# Substitutions in a nanobody directed at a DUF1795 domain-containing protein

Target, a DUF1795 domain-containing protein: MFATYNQAGVSLAYPENWTLEEDHDEEARLNLTITSPNTAFWTLIVYAEPLDLALLLDQTLAALKEEYPELESADTLEEVAGVPLLGKDATFFYLELTSTVHIRACHRGASTYLILSQSEDRELSRTAEVLDAITQSLLAGPPLTDETDVN

Starting nanobody, numbered sequentially: QVQLQESGGGLVQAGGSLRVSCAASGRLSSFLIVAWFRQAPGKEREFLAAMRLGIIKNYGDSVRGRFTISRDYAKNSVDLQLDGLRPEDTAVYYCAATSLFGRSRDPESYDYWGQGTQVTVSS

A model of the two together, with the target as the first chain:
């Protein structure tokens, strides 16, 4: 059983027992987070312009390193629903737990998507599949448009 | 044993600004979520803002666009900038944190609470 979100040109599906929270941004940005019943979350941030993806990922990782200076990271490149995702995987310890954050970015039309997904040792083993499915459902939909997305 | 301490409250005229800070005796990075709530007399605690992993921000509907949550690593604090204050913003402002799972908007998600700092907005 899953719920759907369909606003501001963004369409995705997520489990009904997960909680969606969205923030409003008058600068035409979308910021939404979907939280598991346990400790995982999935976040989408939409910027209304086509940012430099590598720079965006570096800045995001740098901000995370300010909080978790001991984190380790690796670069990633993958394809989801036909969309290339540039990214980083980050891992860090706290309280003897391992947390993993997947940072992903892509262009969709004239916009930039930044996707963060996080899980840690207390989560259910299937949670990684659920996080991936949310990303799949997002990227299988049409891209955001700035009236010129046919290019 | 981590303790949270709020500061920066006070009296301000309507339309004014204040910055409240939440400092910890230990590492704030030990928490998944750090949040701000407020409580006016006779009312339920109200969610204002939360920060996950020091980078992901959520805001309550009543304060969106007026309040800004931020992380100050030099002070080891999570701050809430209160702009455009109105008399109805008068309340005790509480910092909360958890290293457990939960919804950022639910007070029951949080294991640690500060003592609160009073914000009073005069007309």

All structures and changes in binding described here were computed, and none was checked by experiment.

## R52I/Y59N/F101T

In the starting nanobody, R52 of CDR2 formed a salt bridge with target E21, hydrogen-bonded to T35 and lay against F41. Binder Y59 touched target D23, and F101 of CDR3 touched target T39. Replacing all three was predicted to be severely damaging. The variant could not be placed reliably on the target, perhaps because it lost a charge and two aromatic rings at once.

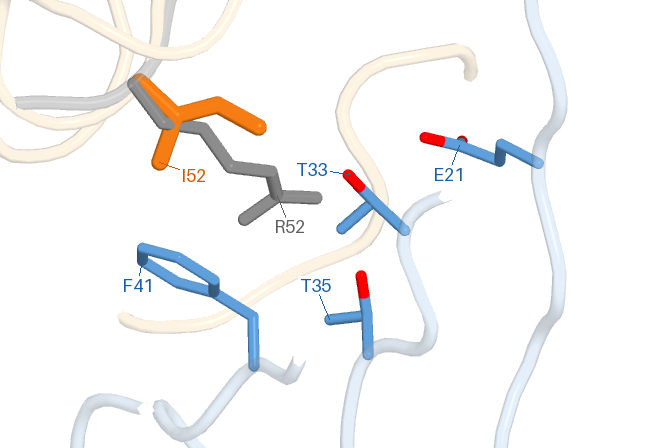
R52I overlaid on the earlier pose near target E21, T35 and F41, with the old side chain gray, the new one orange and target residues blue. Throughout, dashed lines are the polar contacts of just the one model drawn; only those that persist from model to model count as bonds in the text.

## L100P/F101Y

In CDR3, L100 only grazed target T39 and R122, while F101 rested on T39. This variant ranked far worse than the starting design, and its position was uncertain. Proline may have distorted the loop, or the added hydroxyl may have fitted poorly.

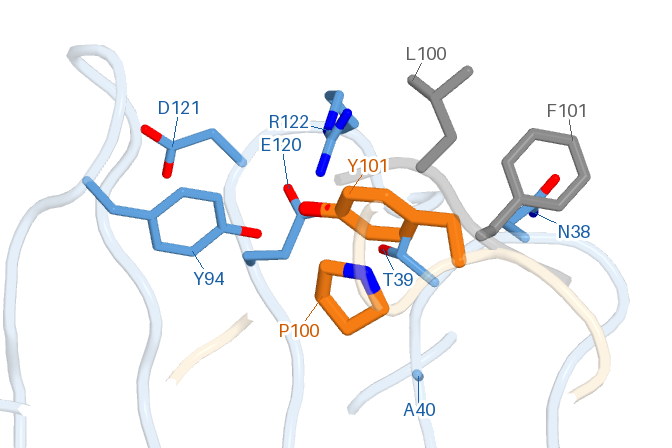
L100P/F101Y overlaid on the earlier pose near target T39, E120 and R122.

## R52F/L53M/R103Y

Binder R52 paired with target E21, its neighbor L53 sat against target F41, L64 and Y68, and R103 of CDR3 hydrogen-bonded to target T19. The substitutions were expected to hurt badly. No dependable complex emerged, so the loss could not be traced to one site.

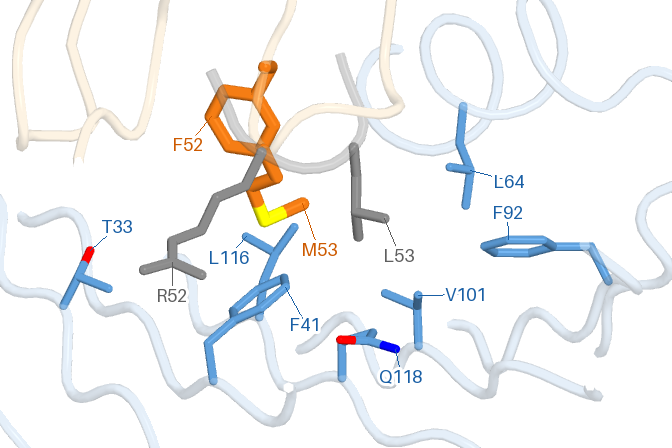
R52F and L53M near target T33, F41 and L64.

## L53Y/I55L/L100E

Beside the nonpolar contacts of L53, binder I55 lay against the target helix at A63 and L64, while L100 was peripheral. The variant was predicted to impair binding greatly and had no settled binding mode. Tyrosine may have been too bulky for the leucine site, although either other substitution could have contributed.

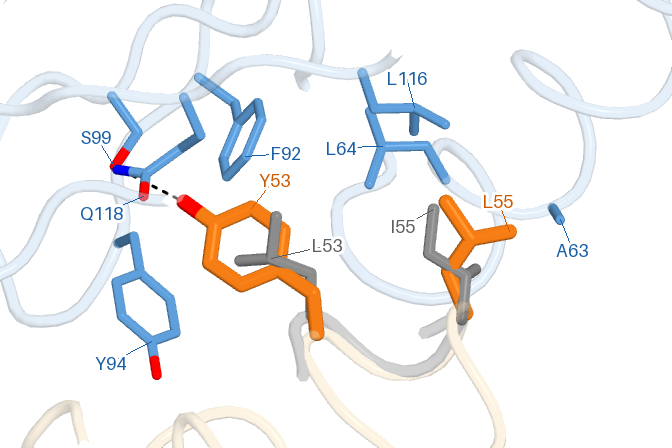
L53Y and I55L near target A63, L64 and F92.

## S29G/S104T

S29 of CDR1 touched target E67 and Y68, with a backbone hydrogen bond to E67. S104 of CDR3 hydrogen-bonded to target E21. The pair was predicted to be advantageous, and this variant became the current lead.

The backbone of G29 now bonded to both E67 and Y68, and T104 engaged E21 through backbone and side chain. Binder N58 gained a hydrogen bond to target D23, while framework R64 lost one to target H24. Glycine may have let CDR1 settle better against the target, but its effect was not isolated.

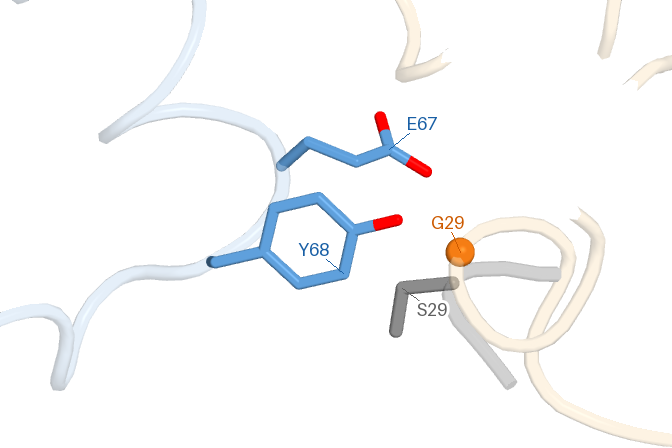
S29G beside target E67 and Y68.

## L53K/R105H

In the current lead, L53 covered target F41, L64 and Y68. R105 of CDR3 made a salt bridge with target D23 and a backbone hydrogen bond to E21. The variant ranked much worse, and no trustworthy pose was found. A charge on a nonpolar patch could have been costly, as could a shorter, largely neutral histidine facing acidic residues.

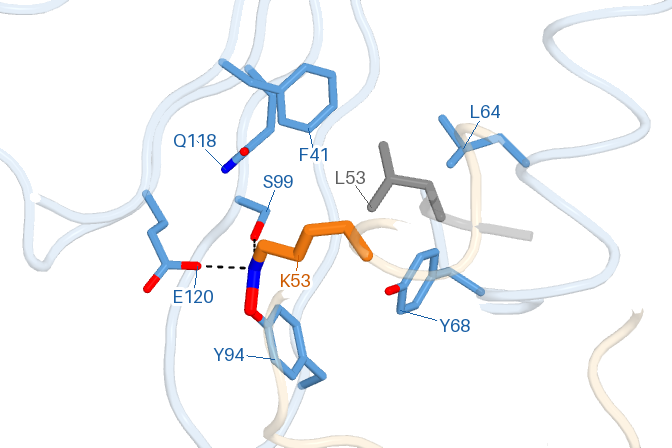
L53K among target F41, L64, Y68 and E120.

## R52Q/I56N/N58H

Within CDR2, R52 bonded to target E21 and T35, I56 lay against target F41 and T43, and N58 hydrogen-bonded to target D23. These substitutions were predicted to be harmful.

Q52 touched F41 without arginine's polar bonds, and N56 traded its nonpolar contacts for a hydrogen bond to target N31. H58 kept the D23 bond and also reached target T33. The losses at 52 and 56 seemed the likelier cause.

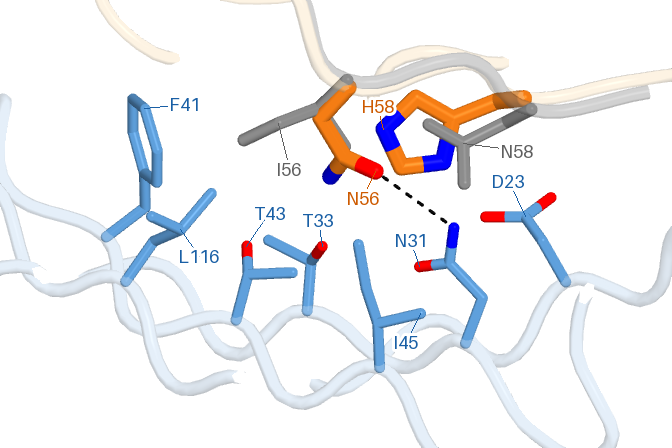
I56N and N58H near target D23, N31, T33, F41 and T43.

## R52S/G54L/L100M

Binder R52 bonded to target E21 and T35, G54 only brushed target E67, and L100 had no consistent partner. The combination was expected to hurt considerably, and the model left its placement unresolved. Serine probably could not span arginine's distance, and leucine may have strained a loop shaped around glycine.

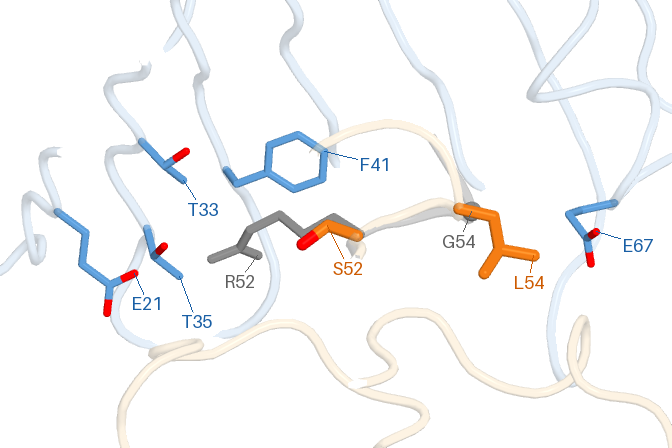
R52S and G54L near target E21, T35 and E67.

## F31E/R52K

F31 of CDR1 made marginal contact with target Y68, and binder R52 bonded to target E21 and T35. Although lysine preserved the positive charge, the variant ranked far below the current lead.

K52 only skimmed target T33 and T35, E31 scarcely reached target Y94, and binder T104 lost its backbone bond to E21. Charge alone apparently could not replace arginine's broad guanidinium group, though adding glutamate near an acidic target may also have mattered.

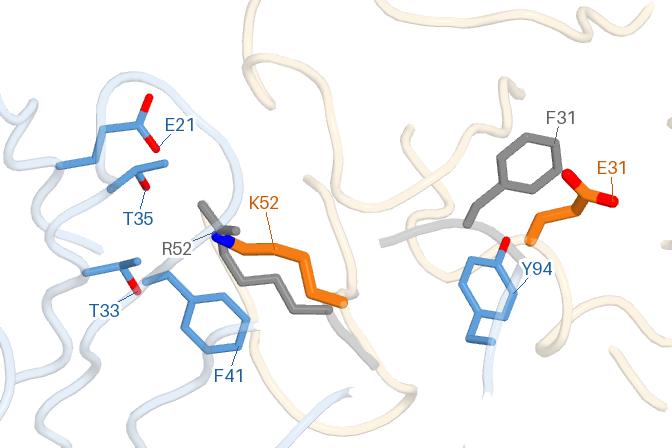
F31E and R52K near target E21, T33, T35 and Y94.

## S99N/T104P

Binder S99 in CDR3 lightly contacted target T39, Y94 and L95, while T104 held target E21 by backbone and side chain. The variant was predicted to impair binding.

N99 remained peripheral, P104 lost the bonds to E21, and binder R52 lost its salt bridge there. Proline has neither a backbone NH nor a hydroxyl to donate, which plausibly explained the decline.

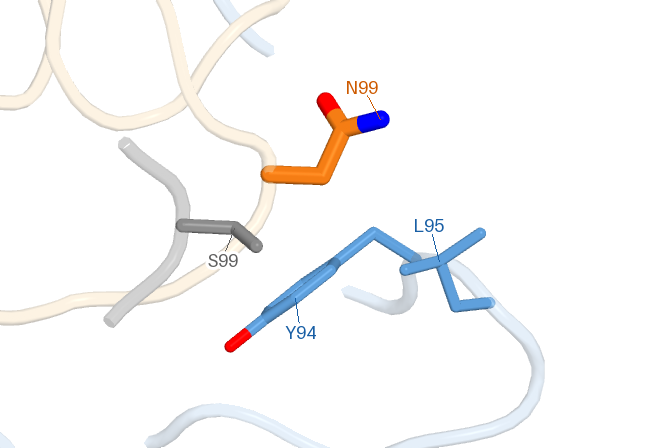
S99N beside target Y94 and L95.

## R27F/N58H/R103Q

R27 of CDR1 was barely within reach of target E67, binder N58 hydrogen-bonded to target D23, and binder R103 rested against target T19. Together the substitutions were expected to help, and all three were carried into the current lead.

F27 found no lasting partner, H58 kept the D23 bond while adding target T33, and Q103 hydrogen-bonded to T19. Binder L32 and F101 gained contact with target Y94 and Q118, respectively, and the Y59 backbone bonded to D23. These gains apparently outweighed the loss of the R52 salt bridge. Since N58H had also appeared in a poorer variant, it could not be credited alone.

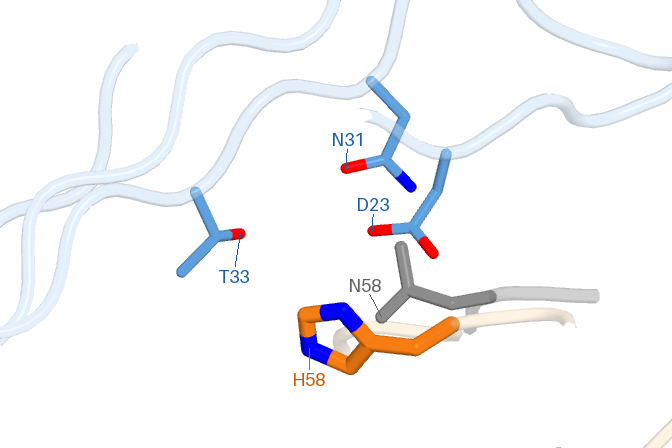
N58H near target D23, N31 and T33.

## S99W/T104R

Binder S99 sat at the fringe of target Y94 and L95, and T104 hydrogen-bonded to target E21. The variant ranked worse than the current lead.

Yet W99 lay against Y94 and L95, and R104 formed salt bridges with target E21 and D23. The contacts did not explain the result, though large side chains can carry costs in strain and desolvation.

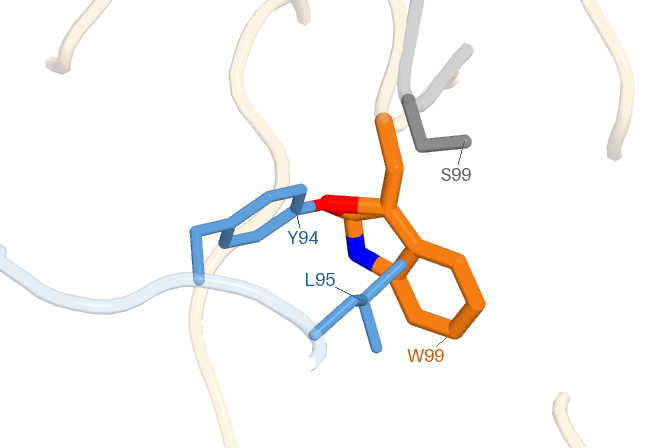
S99W beside target Y94 and L95.

## H58R/G102Y

Binder H58 bonded to target D23 and touched T33, whereas G102 of CDR3 just approached target T35. Enlarging both was predicted to be very harmful.

R58 left D23 for target E21, and Y102 hardly met target N38. Binder T104 lost its bond to E21, and R105 its salt bridge with D23. The added bulk probably disturbed the polar network along this target strand.

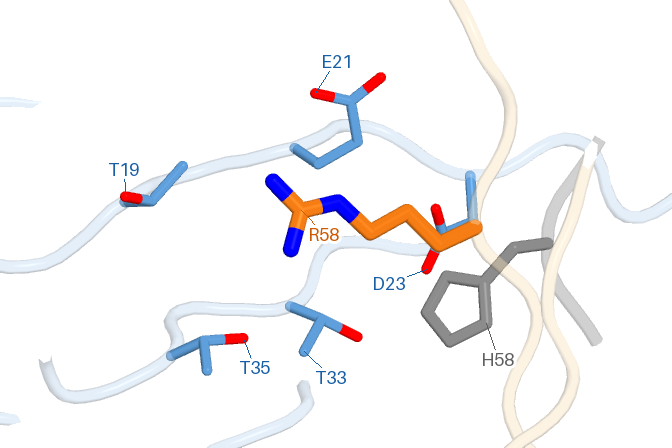
H58R near target E21, D23 and T33.

## L53R/T104D

Binder L53 occupied the patch formed by target F41, L64 and Y68, and T104 hydrogen-bonded to target E21. The pair was predicted to be damaging.

R53 gave up L64 but reached target F92 and Y94, hydrogen-bonded to target Y68, S99 and Q118, and formed a salt bridge with E120. D104 put a negative charge beside E21, and binder H58 and R105 lost their bonds to target D23. Repulsion or the cost of burying arginine may have outweighed the new contacts.

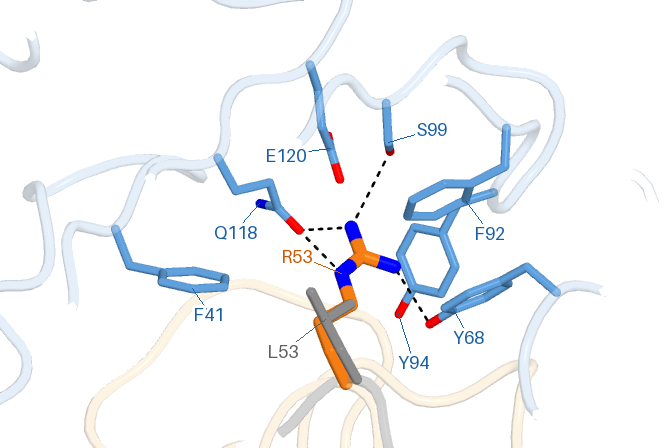
L53R among target F41, Y68, Q118 and E120.

## R52M/I56L

In the current lead, binder R52 leaned on target F41, and I56 on F41 and T43. The substitutions were expected to hurt.

M52 retained F41, and L56 kept both partners while adding target L116, so the contacts offered no clear explanation. Removing a positive charge near target E21 may have mattered even without a direct salt bridge.

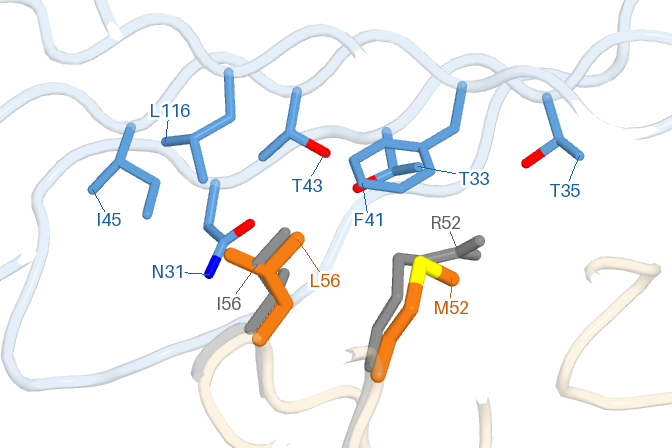
R52M and I56L near target F41, T43 and L116.

## K57T/T104A

K57 of CDR2 had only glancing contact with target D23 and N31, and binder T104 hydrogen-bonded to target E21. This variant was predicted to improve binding, and both substitutions were kept.

The backbone of T57 bonded to N31, that of A104 bonded to E21, and binder R52 regained its E21 salt bridge. The hydroxyl at 104 thus appeared dispensable, and alanine may have left room for arginine to approach.

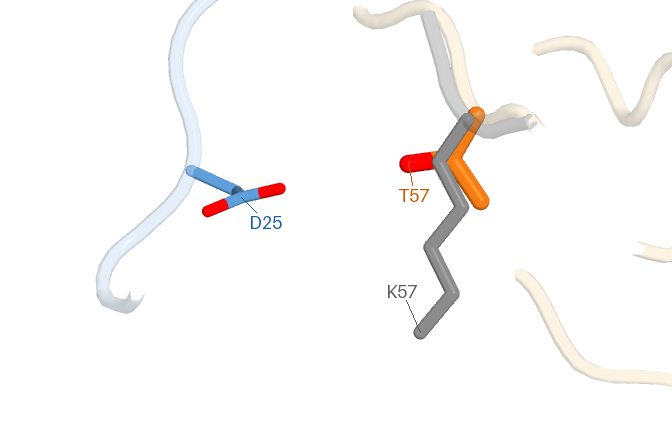
K57T near target D25.

## The resulting design

The best design overall carried R27F/S29G/K57T/N58H/R103Q/S104A. It ranked far better than the start, and its interface was predicted with moderate confidence.

Final nanobody: QVQLQESGGGLVQAGGSLRVSCAASGFLGSFLIVAWFRQAPGKEREFLAAMRLGIITHYGDSVRGRFTISRDYAKNSVDLQLDGLRPEDTAVYYCAATSLFGQARDPESYDYWGQGTQVTVSS

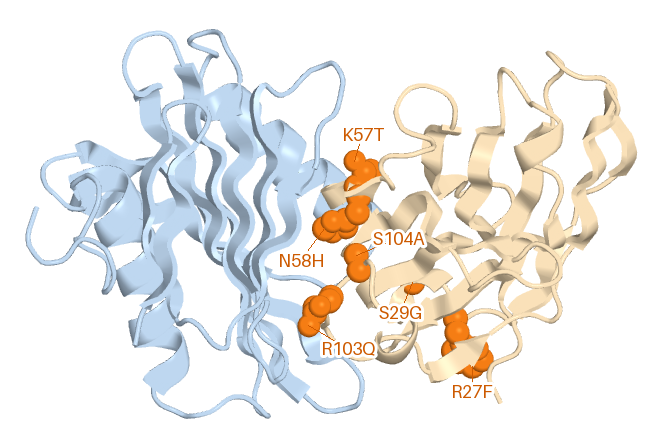
The final complex, with the target pale blue, the binder pale orange and side chains that differ from the start as orange spheres.

## What the target wants from a binder

The predictions favored aliphatic residues at binder L53, I55 and I56, covering target F41, T43, A63, L64 and Y68. Binder L32 extended this contact to target Y94, and aromatic F101 lay against target T39, F41, Q118 and E120. Framework R71 and Y73 engaged target E67.

Along the acidic stretch at target E21 and D23, they favored arginines at binder 52 and 105, supported by H58 and backbone hydrogen bonds from Y59 and A104. Neutral Q103 suited target T19, and compact residues suited binder 29, 57 and 104.

The predictions disfavored every variant that replaced R52 or L53, put proline, aspartate or arginine at 104, or enlarged G54, S99 or G102. Because substitutions always came in groups, these preferences remained inferences, and extra contacts alone did not ensure better predicted binding.